Client: The target is a bacterial PD(D/E)XK endonuclease domain-containing protein.

Target sequence: MTRQDTRLESEGAEFLALGQLLIHRILAYKTYTNMPGYDLVAVNPDTHKSARIQVKSRWRTGALGFPIKNLDSDFVVAVFLNRGSKDNKKEILPPKFYIFPIQLIIDAPRSVDWGKVSIKSIPEYECYENNWGLIASFLAEKNA

Starting minibinder: QSFEEILSELTPEERKEVEDIAKDLIRNEGYKNKRHAKGNAIAGVVYARGRSIKLLRRAVRLAKSFQ

In silico complex, binder last:
């Protein structure tokens, strides 16, 4: 896999997550800055709230975890692309999306070597699959 | 573990926000089940307000049970 292929994977995942936000009627933008910690910003123009969103992705089918080092965001969107495997033994399947408030990632066990989080270690992790309403609700809360 | 128990830990202002947000989720995001929408609304409000993550987890678990 070339350097260009790796960039295609991560960029594709960011556009998929952005697309999902937009079709769920959440105004969002990609950040093309070198600011660390997030790849997208979502906003609610009525409440003036914003959410910093970090996108993490894995290419191979059946991945259930991702490395993460920077925890300075509001949400992590994990995109499991499910694009098969290098040995061609795994199927290509639809991508899966999980929406995690950052505190769940902070609280999760992380591997020593790569800082990998397994989503199975996150309590009730299935509740976050395709839960774009968490971001929508976060943005809809009015400042007290 | 009921929504009434979770709601009792919220202020009246927070409960009003949850009600309004749940209606918006149903109207704008295609939620079919009111309790599913309500649970996700609670989760978003408690997270946005910096309430305990334990309360957020209870809300999403209850929401999932109604989807």
């Amino acid at each position: 896999m070339t350097r260009q292929d790796t960039r295609l994977e991560s960029e594709g995942a960011e556009f998929l997550a952005l697309g999902q936000l937009l079709i769920h009627r959440i105004l969002a933008y990609k950040t093309y800055t070198n600011m660390p910690g997030y790849d997208l910003v979502a906003v609610n123009p009525d409440t003036h709230k914003s959410a910093r969103i970090q996108v993490k992705s894995r290419w191979r089918t059946g991945a259930l975890g991702f490395p993460i080092k920077n925890l300075d965001s509001d949400f992590v969107v994990a995109v499991f692309l499910n694009r098969g495997s290098k040995d061609n033994k795994k199927e290509i399947l639809p991508p899966k999306f999980y929406i995690f408030p950052i505190q769940l990632i902070i609280d999760a066990p992380r591997s020593v070597d790569w800082g990998k989080v397994s989503i199975k270690s996150i309590p009730e992790y299935e509740c976050y699959e395709n839960n774009w309403g968490l971001i929508a609700s976060f943005l809809a809360e009015k400042n007290a | 573990q009921s929504f009434e128990e979770i709601l009792s830990e919220l202020t009246p202002e927070e409960r009003k926000e949850v009600e309004d947000i749940a209606k918006d989720l149903i109207r704008n995001e295609g939620y079919k089940n009111k309790r599913h929408a309500k649970g996700n609304a609670i989760a978003g409000v408690v997270y946005a307000r910096g309430r305990s993550i334990k309360l957020l987890r209870r809300a999403v678990r209850l929401a999932k049970s109604f989807q």

Consultant: All structures and binding outcomes here are computed predictions, not experimental measurements.

Client: Round 1 puts E13R, L25P and E29Q into the binder. What happens?

Consultant: The variant is predicted to bind far worse and has no reliable placement. Originally, binder E29 rests against target H24, while binder E13 and L25 only graze the target. Proline may disrupt helix 2, which carries all three, but their effects aren't separated. The starting design remains the template, the one that substitutions build on.

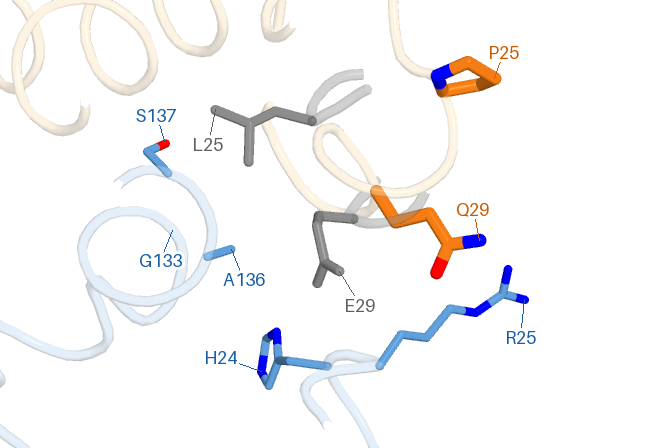
E29Q and L25P overlaid on the earlier pose near target H24 and A136, with old side chains gray, new ones orange and target residues blue. Throughout, dashed lines are the polar contacts of just the one model drawn; the description keeps to bonds found in a majority of the models.

Client: What about E29Y, I53R and L56Q in round 2?

Consultant: They are computed to be highly unfavorable, leaving the binding geometry uncertain. Besides replacing E29, they remove helix 4's I53, which lies against target Q103 and L104, and L56, against target P101 and Y128. Polar replacements probably suit this largely hydrophobic patch poorly.

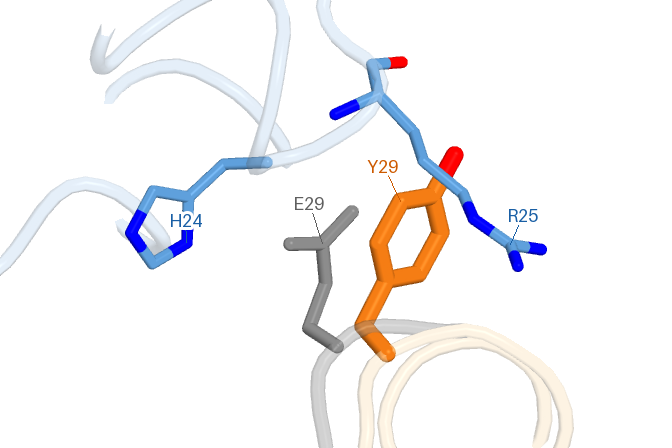
E29Y overlaid on the earlier pose near target H24 and R25.

Client: Round 3 tries E29Q alone.

Consultant: It is predicted to bind better and becomes the template. Where glutamate simply touched target H24, glutamine hydrogen-bonds to that residue's backbone and meets target A136. Its amide can donate a hydrogen bond, which may explain the gain. Binder I21 and Y31 also pick up contacts with target E141 and G133, respectively.

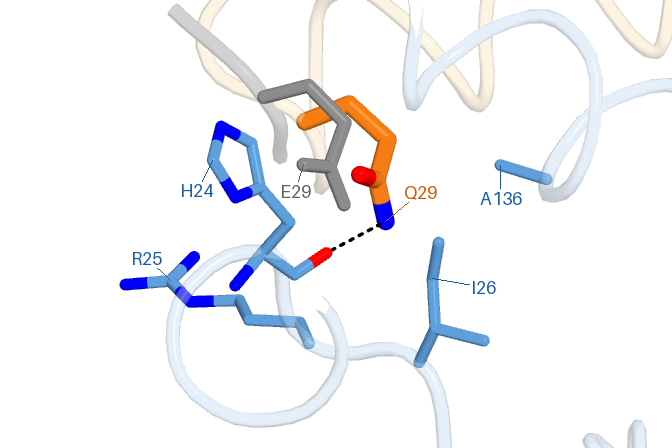
E29Q with target H24 and A136.

Client: How do Q29V, Y31N and R49K fare in round 4?

Consultant: They are predicted to be very harmful, and no dependable complex emerges. Valine cannot make Q29's side-chain hydrogen bond. The binder also gives up loop residue Y31, against target G133, and helix 3's R49, salt-bridged to target E141. Any of these could matter.

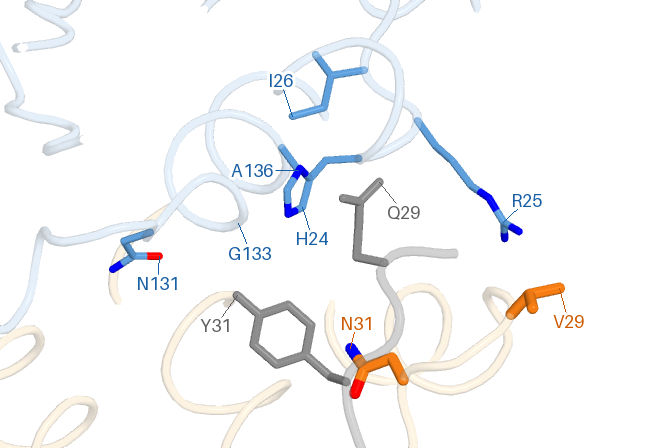
Q29V and Y31N overlaid on the earlier pose near target H24 and G133.

Client: Round 5 is R57H, in helix 4.

Consultant: That is predicted to bind worse. Histidine keeps arginine's contacts with target L104 and P123, adding hydrogen bonds to target Y128 and the P123 backbone. However, the salt bridge to target E124 goes, and binder L56 loses touch with Y128. The new bonds apparently don't repay those losses.

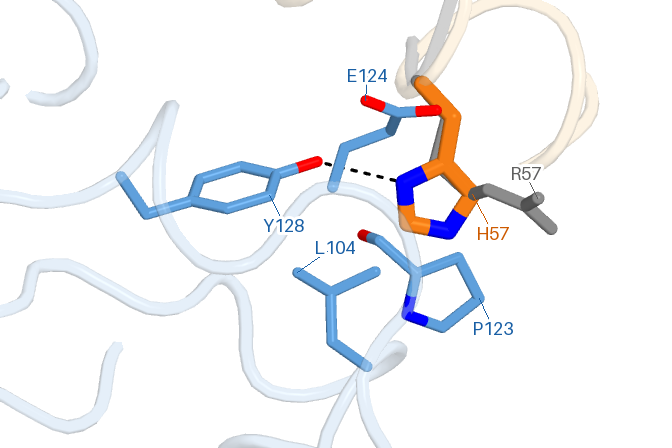
R57H with target P123, E124 and Y128.

Client: And A48S, R49S and I53P in round 6?

Consultant: The set is computed to be strongly unfavorable, with no trustworthy placement. In the template, A48 sits against target F138 and E141. Serine at 49 cannot keep the salt bridge to E141, and proline may disturb helix 4, but no single cause is isolated.

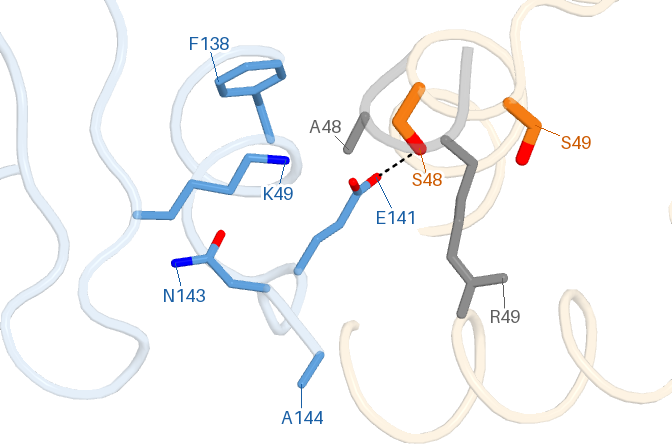
A48S and R49S with target F138 and E141.

Client: Round 7 changes helix 2 with E17N, I21A and D24S.

Consultant: Together they are predicted to be helpful, and all three join Q29 in the template. Binder E17 sat near the similarly negative target E141, whereas asparagine hydrogen-bonds to it. Relief of that repulsion is a plausible reason, though it isn't tested alone. Binder A21 only skims target S137 and A140, where isoleucine fitted closely, and position 24 has no lasting contact either way. Elsewhere, binder L25 reaches target G133 and binder R49 bonds to the target K142 backbone, while binder N40 loses a backbone hydrogen bond to target S137.

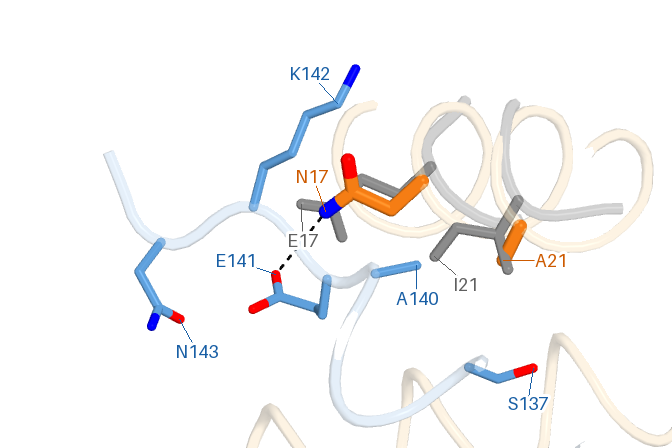
I21A and E17N with target S137, A140 and E141.

Client: What do N17G, R57W and K64I do in round 8?

Consultant: The result is predicted to bind much worse. Glycine drops the hydrogen bond to target E141. Tryptophan still meets target L104 and P123 but forfeits the salt bridge to E124, and binder R61 no longer rests against that glutamate. Isoleucine retains lysine's contact with target C127. The losses at the two glutamates seem the likeliest cause.

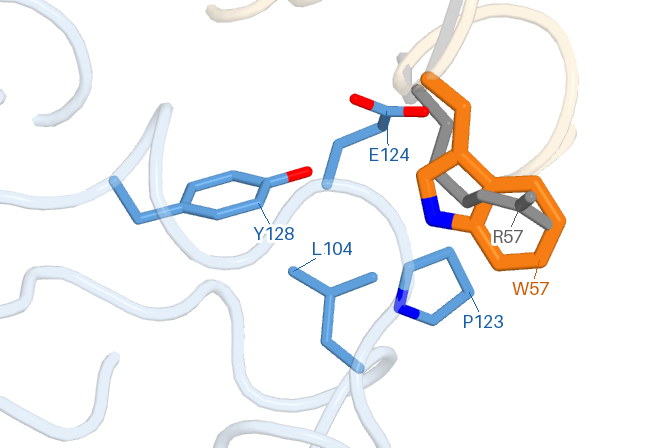
R57W with target L104, P123 and E124.

Client: Round 9 combines Y31N, A41N and V45R.

Consultant: They are predicted to be severely harmful, and the binder's position becomes uncertain. Template Y31 hydrogen-bonds to target N131 and covers G133. On helix 3, A41 grazes target S137 and V45 lies against target E141. Losing the tyrosine or crowding this helix face could each contribute.

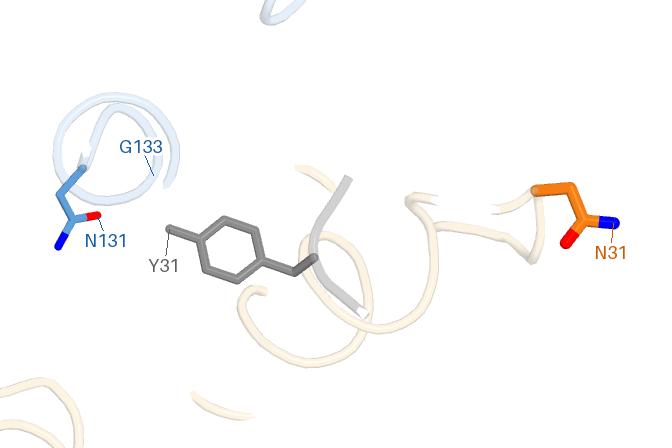
Y31N overlaid on the earlier pose near target N131 and G133.

Client: What of F3L, G44A and Y47F in round 10?

Consultant: This variant is predicted to bind far worse, without a credible docked arrangement. F3, in helix 1, has no stable target contact, and binder G44 skims target L134, S137 and F138. Binder Y47 hydrogen-bonds to the backbones of target D74 and I102, using a hydroxyl that phenylalanine lacks. This round can't divide the blame.

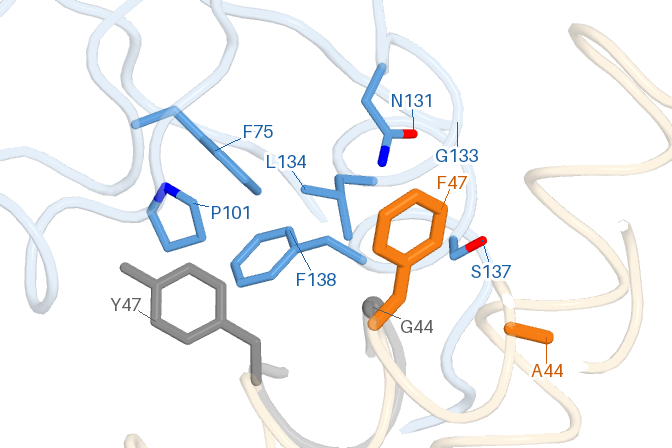
Y47F and G44A overlaid on the earlier pose near target F75, P101 and L134.

Client: Round 11 takes G44A by itself.

Consultant: It is computed to be highly unfavorable. The added methyl presses against target L134 and S137, while binder Y31 loses target G133 and binder R57 loses its salt bridge to target E124. Glycine probably lets helix 3 sit so close that even a methyl shifts the binder.

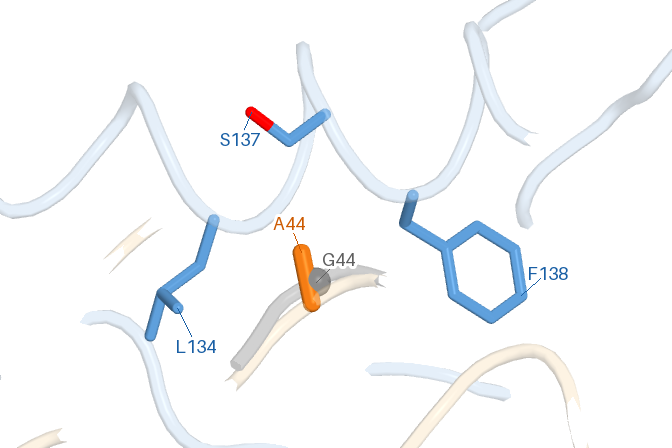
G44A with target L134, S137 and F138.

Client: And round 12, with D20A, Y47F and A48S?

Consultant: That combination is predicted to bind worse. Position 20 makes no persistent contact before or after. Phenylalanine keeps the ring contacts with target D74, F75, P101 and F138 but loses tyrosine's hydrogen bonds. Serine gains one to target K49, while binder R49 loses its bond to target K142. The missing tyrosine hydroxyl is a reasonable suspect, though unproven.

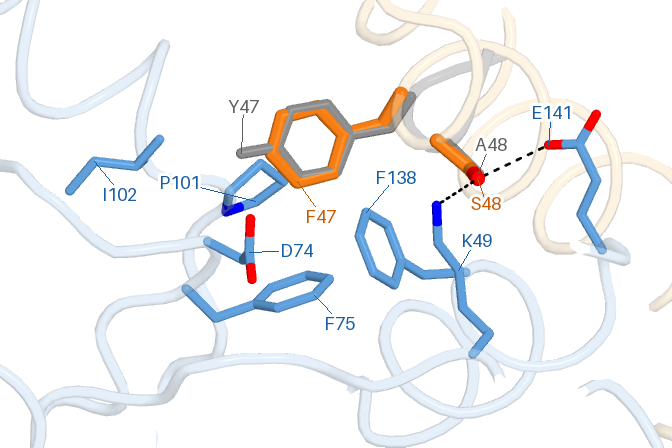
Y47F and A48S with target K49, D74, I102 and F138.

Client: Round 13 is R49N.

Consultant: It is predicted to be very harmful. Asparagine hydrogen-bonds to target E141 but lacks arginine's salt bridge and its bond to the target K142 backbone. In helix 4, L56 loses target Y128 and R57 its bridge to target E124. Arginine's charge and reach may help seat the whole binder.

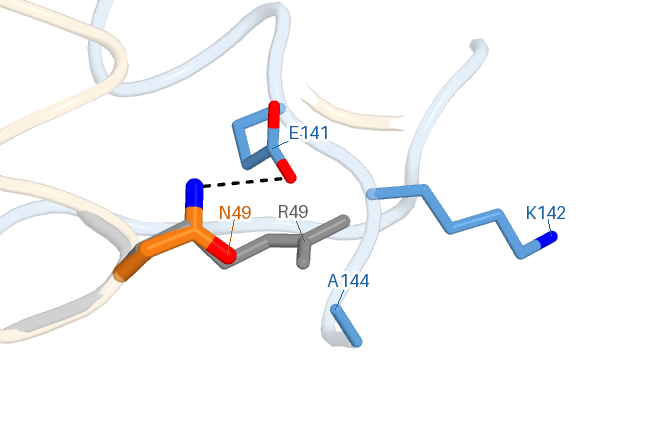
R49N with target E141 and K142.

Client: What happens when round 14 joins G44A, Y47F and A48S?

Consultant: They are computed to be strongly unfavorable, with no reliable geometry to inspect. All three alter the helix 3 face beside target F138. G44A could suffice, given its effect alone, and the other two evidently don't rescue it.

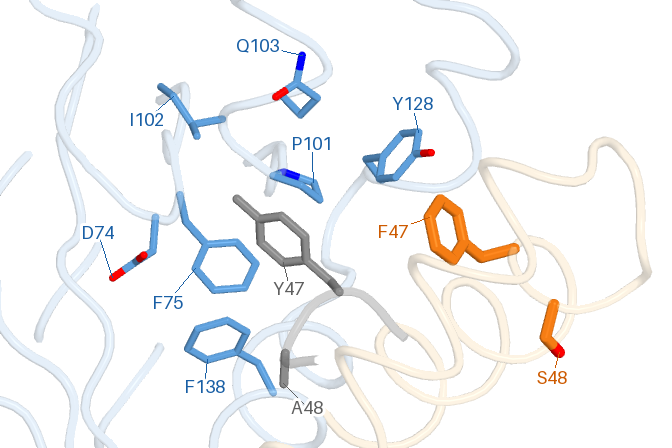
Y47F and A48S overlaid on the earlier pose near target D74, P101 and F138.

Client: Round 15 brings A48L, R57K and R61M.

Consultant: The design is predicted to bind much worse and cannot be placed with certainty. Both template arginines form salt bridges with target E124. Lysine keeps a positive charge, but methionine doesn't, and leucine may be too large for alanine's place against target F138 and E141.

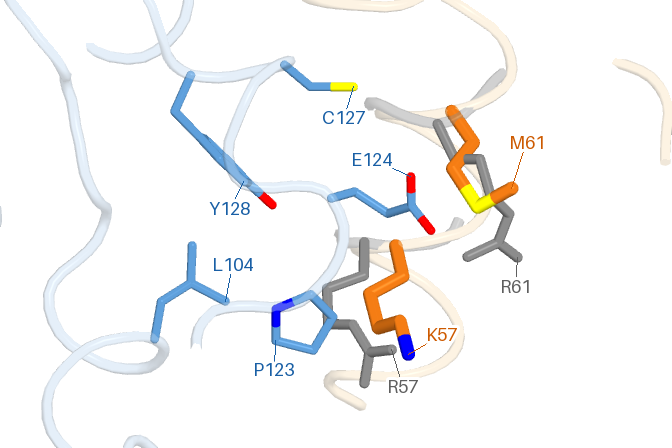
R57K and R61M with target P123 and E124.

Client: How about A22K in round 16?

Consultant: It is predicted to be harmless, with binding about the same. Neither residue at this helix 2 position steadily touches the target, which probably explains the indifference. The template keeps A22.

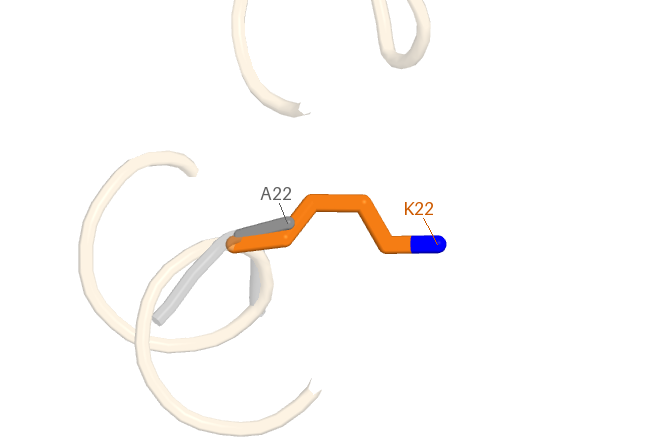
A22K, with no target residue near enough to draw.

Client: Round 17 tries D20W, A48R and R49M.

Consultant: These are computed to be unfavorable. Tryptophan makes new contacts with target A140, E141 and K142, and arginine at 48 meets target K49 and F138. But methionine holds none of binder R49's contacts, and binder N17 loses its hydrogen bond to E141. Extra packing seems not to replace those polar interactions.

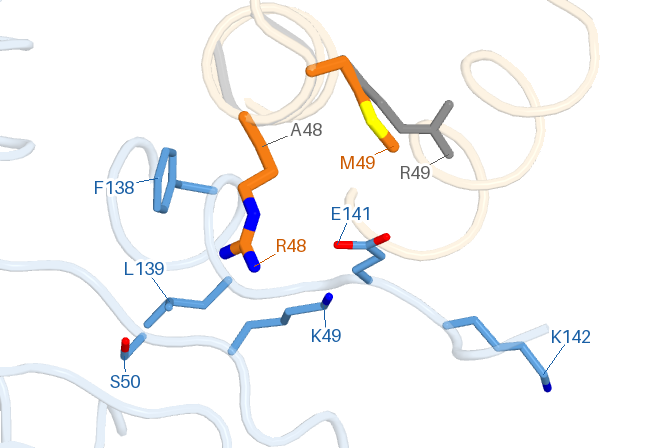
A48R and R49M with target K49, F138 and E141.

Client: What does A41N do alone in round 18?

Consultant: It is predicted to bind far worse, with no settled placement. Alanine only brushes target S137, so lost contacts don't explain this. There may be too little room for asparagine, or it may weaken helix 3.

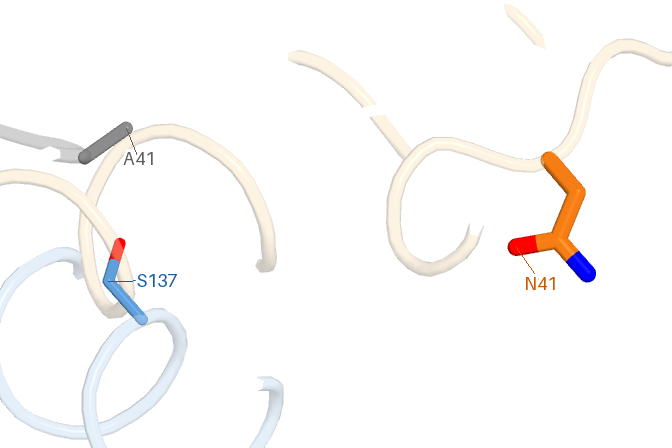
A41N overlaid on the earlier pose near target S137.

Client: Round 19 has E13Y, A41S and R49K.

Consultant: They are predicted to be very harmful, leaving the complex poorly defined. Template E13 and A41 only graze target K142 and S137, respectively. Lysine preserves R49's charge but may not reproduce its simultaneous hold on target E141 and the K142 backbone. The individual effects remain unresolved, and the template stands.

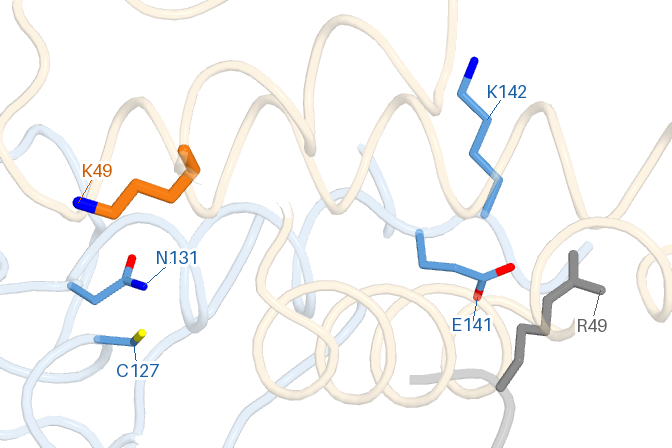
R49K overlaid on the earlier pose near target E141 and K142.

Client: Which design comes out best overall?

Consultant: The round 7 template, carrying E17N, I21A, D24S and E29Q. It is predicted to bind far better than the start, with a confidently modelled interface.

Final sequence: QSFEEILSELTPEERKNVEDAAKSLIRNQGYKNKRHAKGNAIAGVVYARGRSIKLLRRAVRLAKSFQ

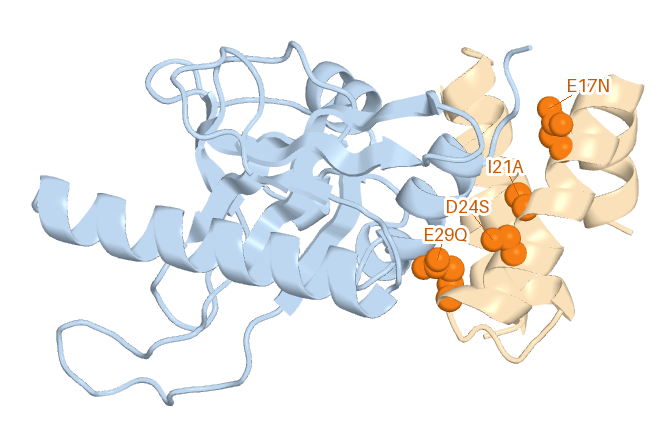
The whole final complex, with the target pale blue, the binder pale orange and side chains that differ from the start as orange spheres.

Client: So what does this target want from a binder?

Consultant: The predictions favor a closely seated helix 3. That means glycine at 44, alanine at 41 and probably at 48, and arginine at 49 to engage target E141 and the K142 backbone. Tyrosine at 47 offers a ring for target F75, P101 and F138 and a hydroxyl for nearby backbone, though it is never changed alone.

Along helix 4, they favor keeping hydrophobic I53, L56 and V60 over the target's P101, L104 and Y128 patch, with R57 and R61 pairing with target E124. Only R57 is tested individually there. On helix 2, neutral amides appear preferable to glutamates: glutamine at 29 for the target H24 backbone and, less certainly, asparagine at 17 for target E141. Binder Y31 and N40 add hydrogen bonds to target N131.

The predictions argue against added bulk at 41 or 44, against giving up the arginine salt bridges and, more tentatively, against prolines in the helices or negative charge beside target E141. New contacts are not expected to help much when they cost the binder these established ones.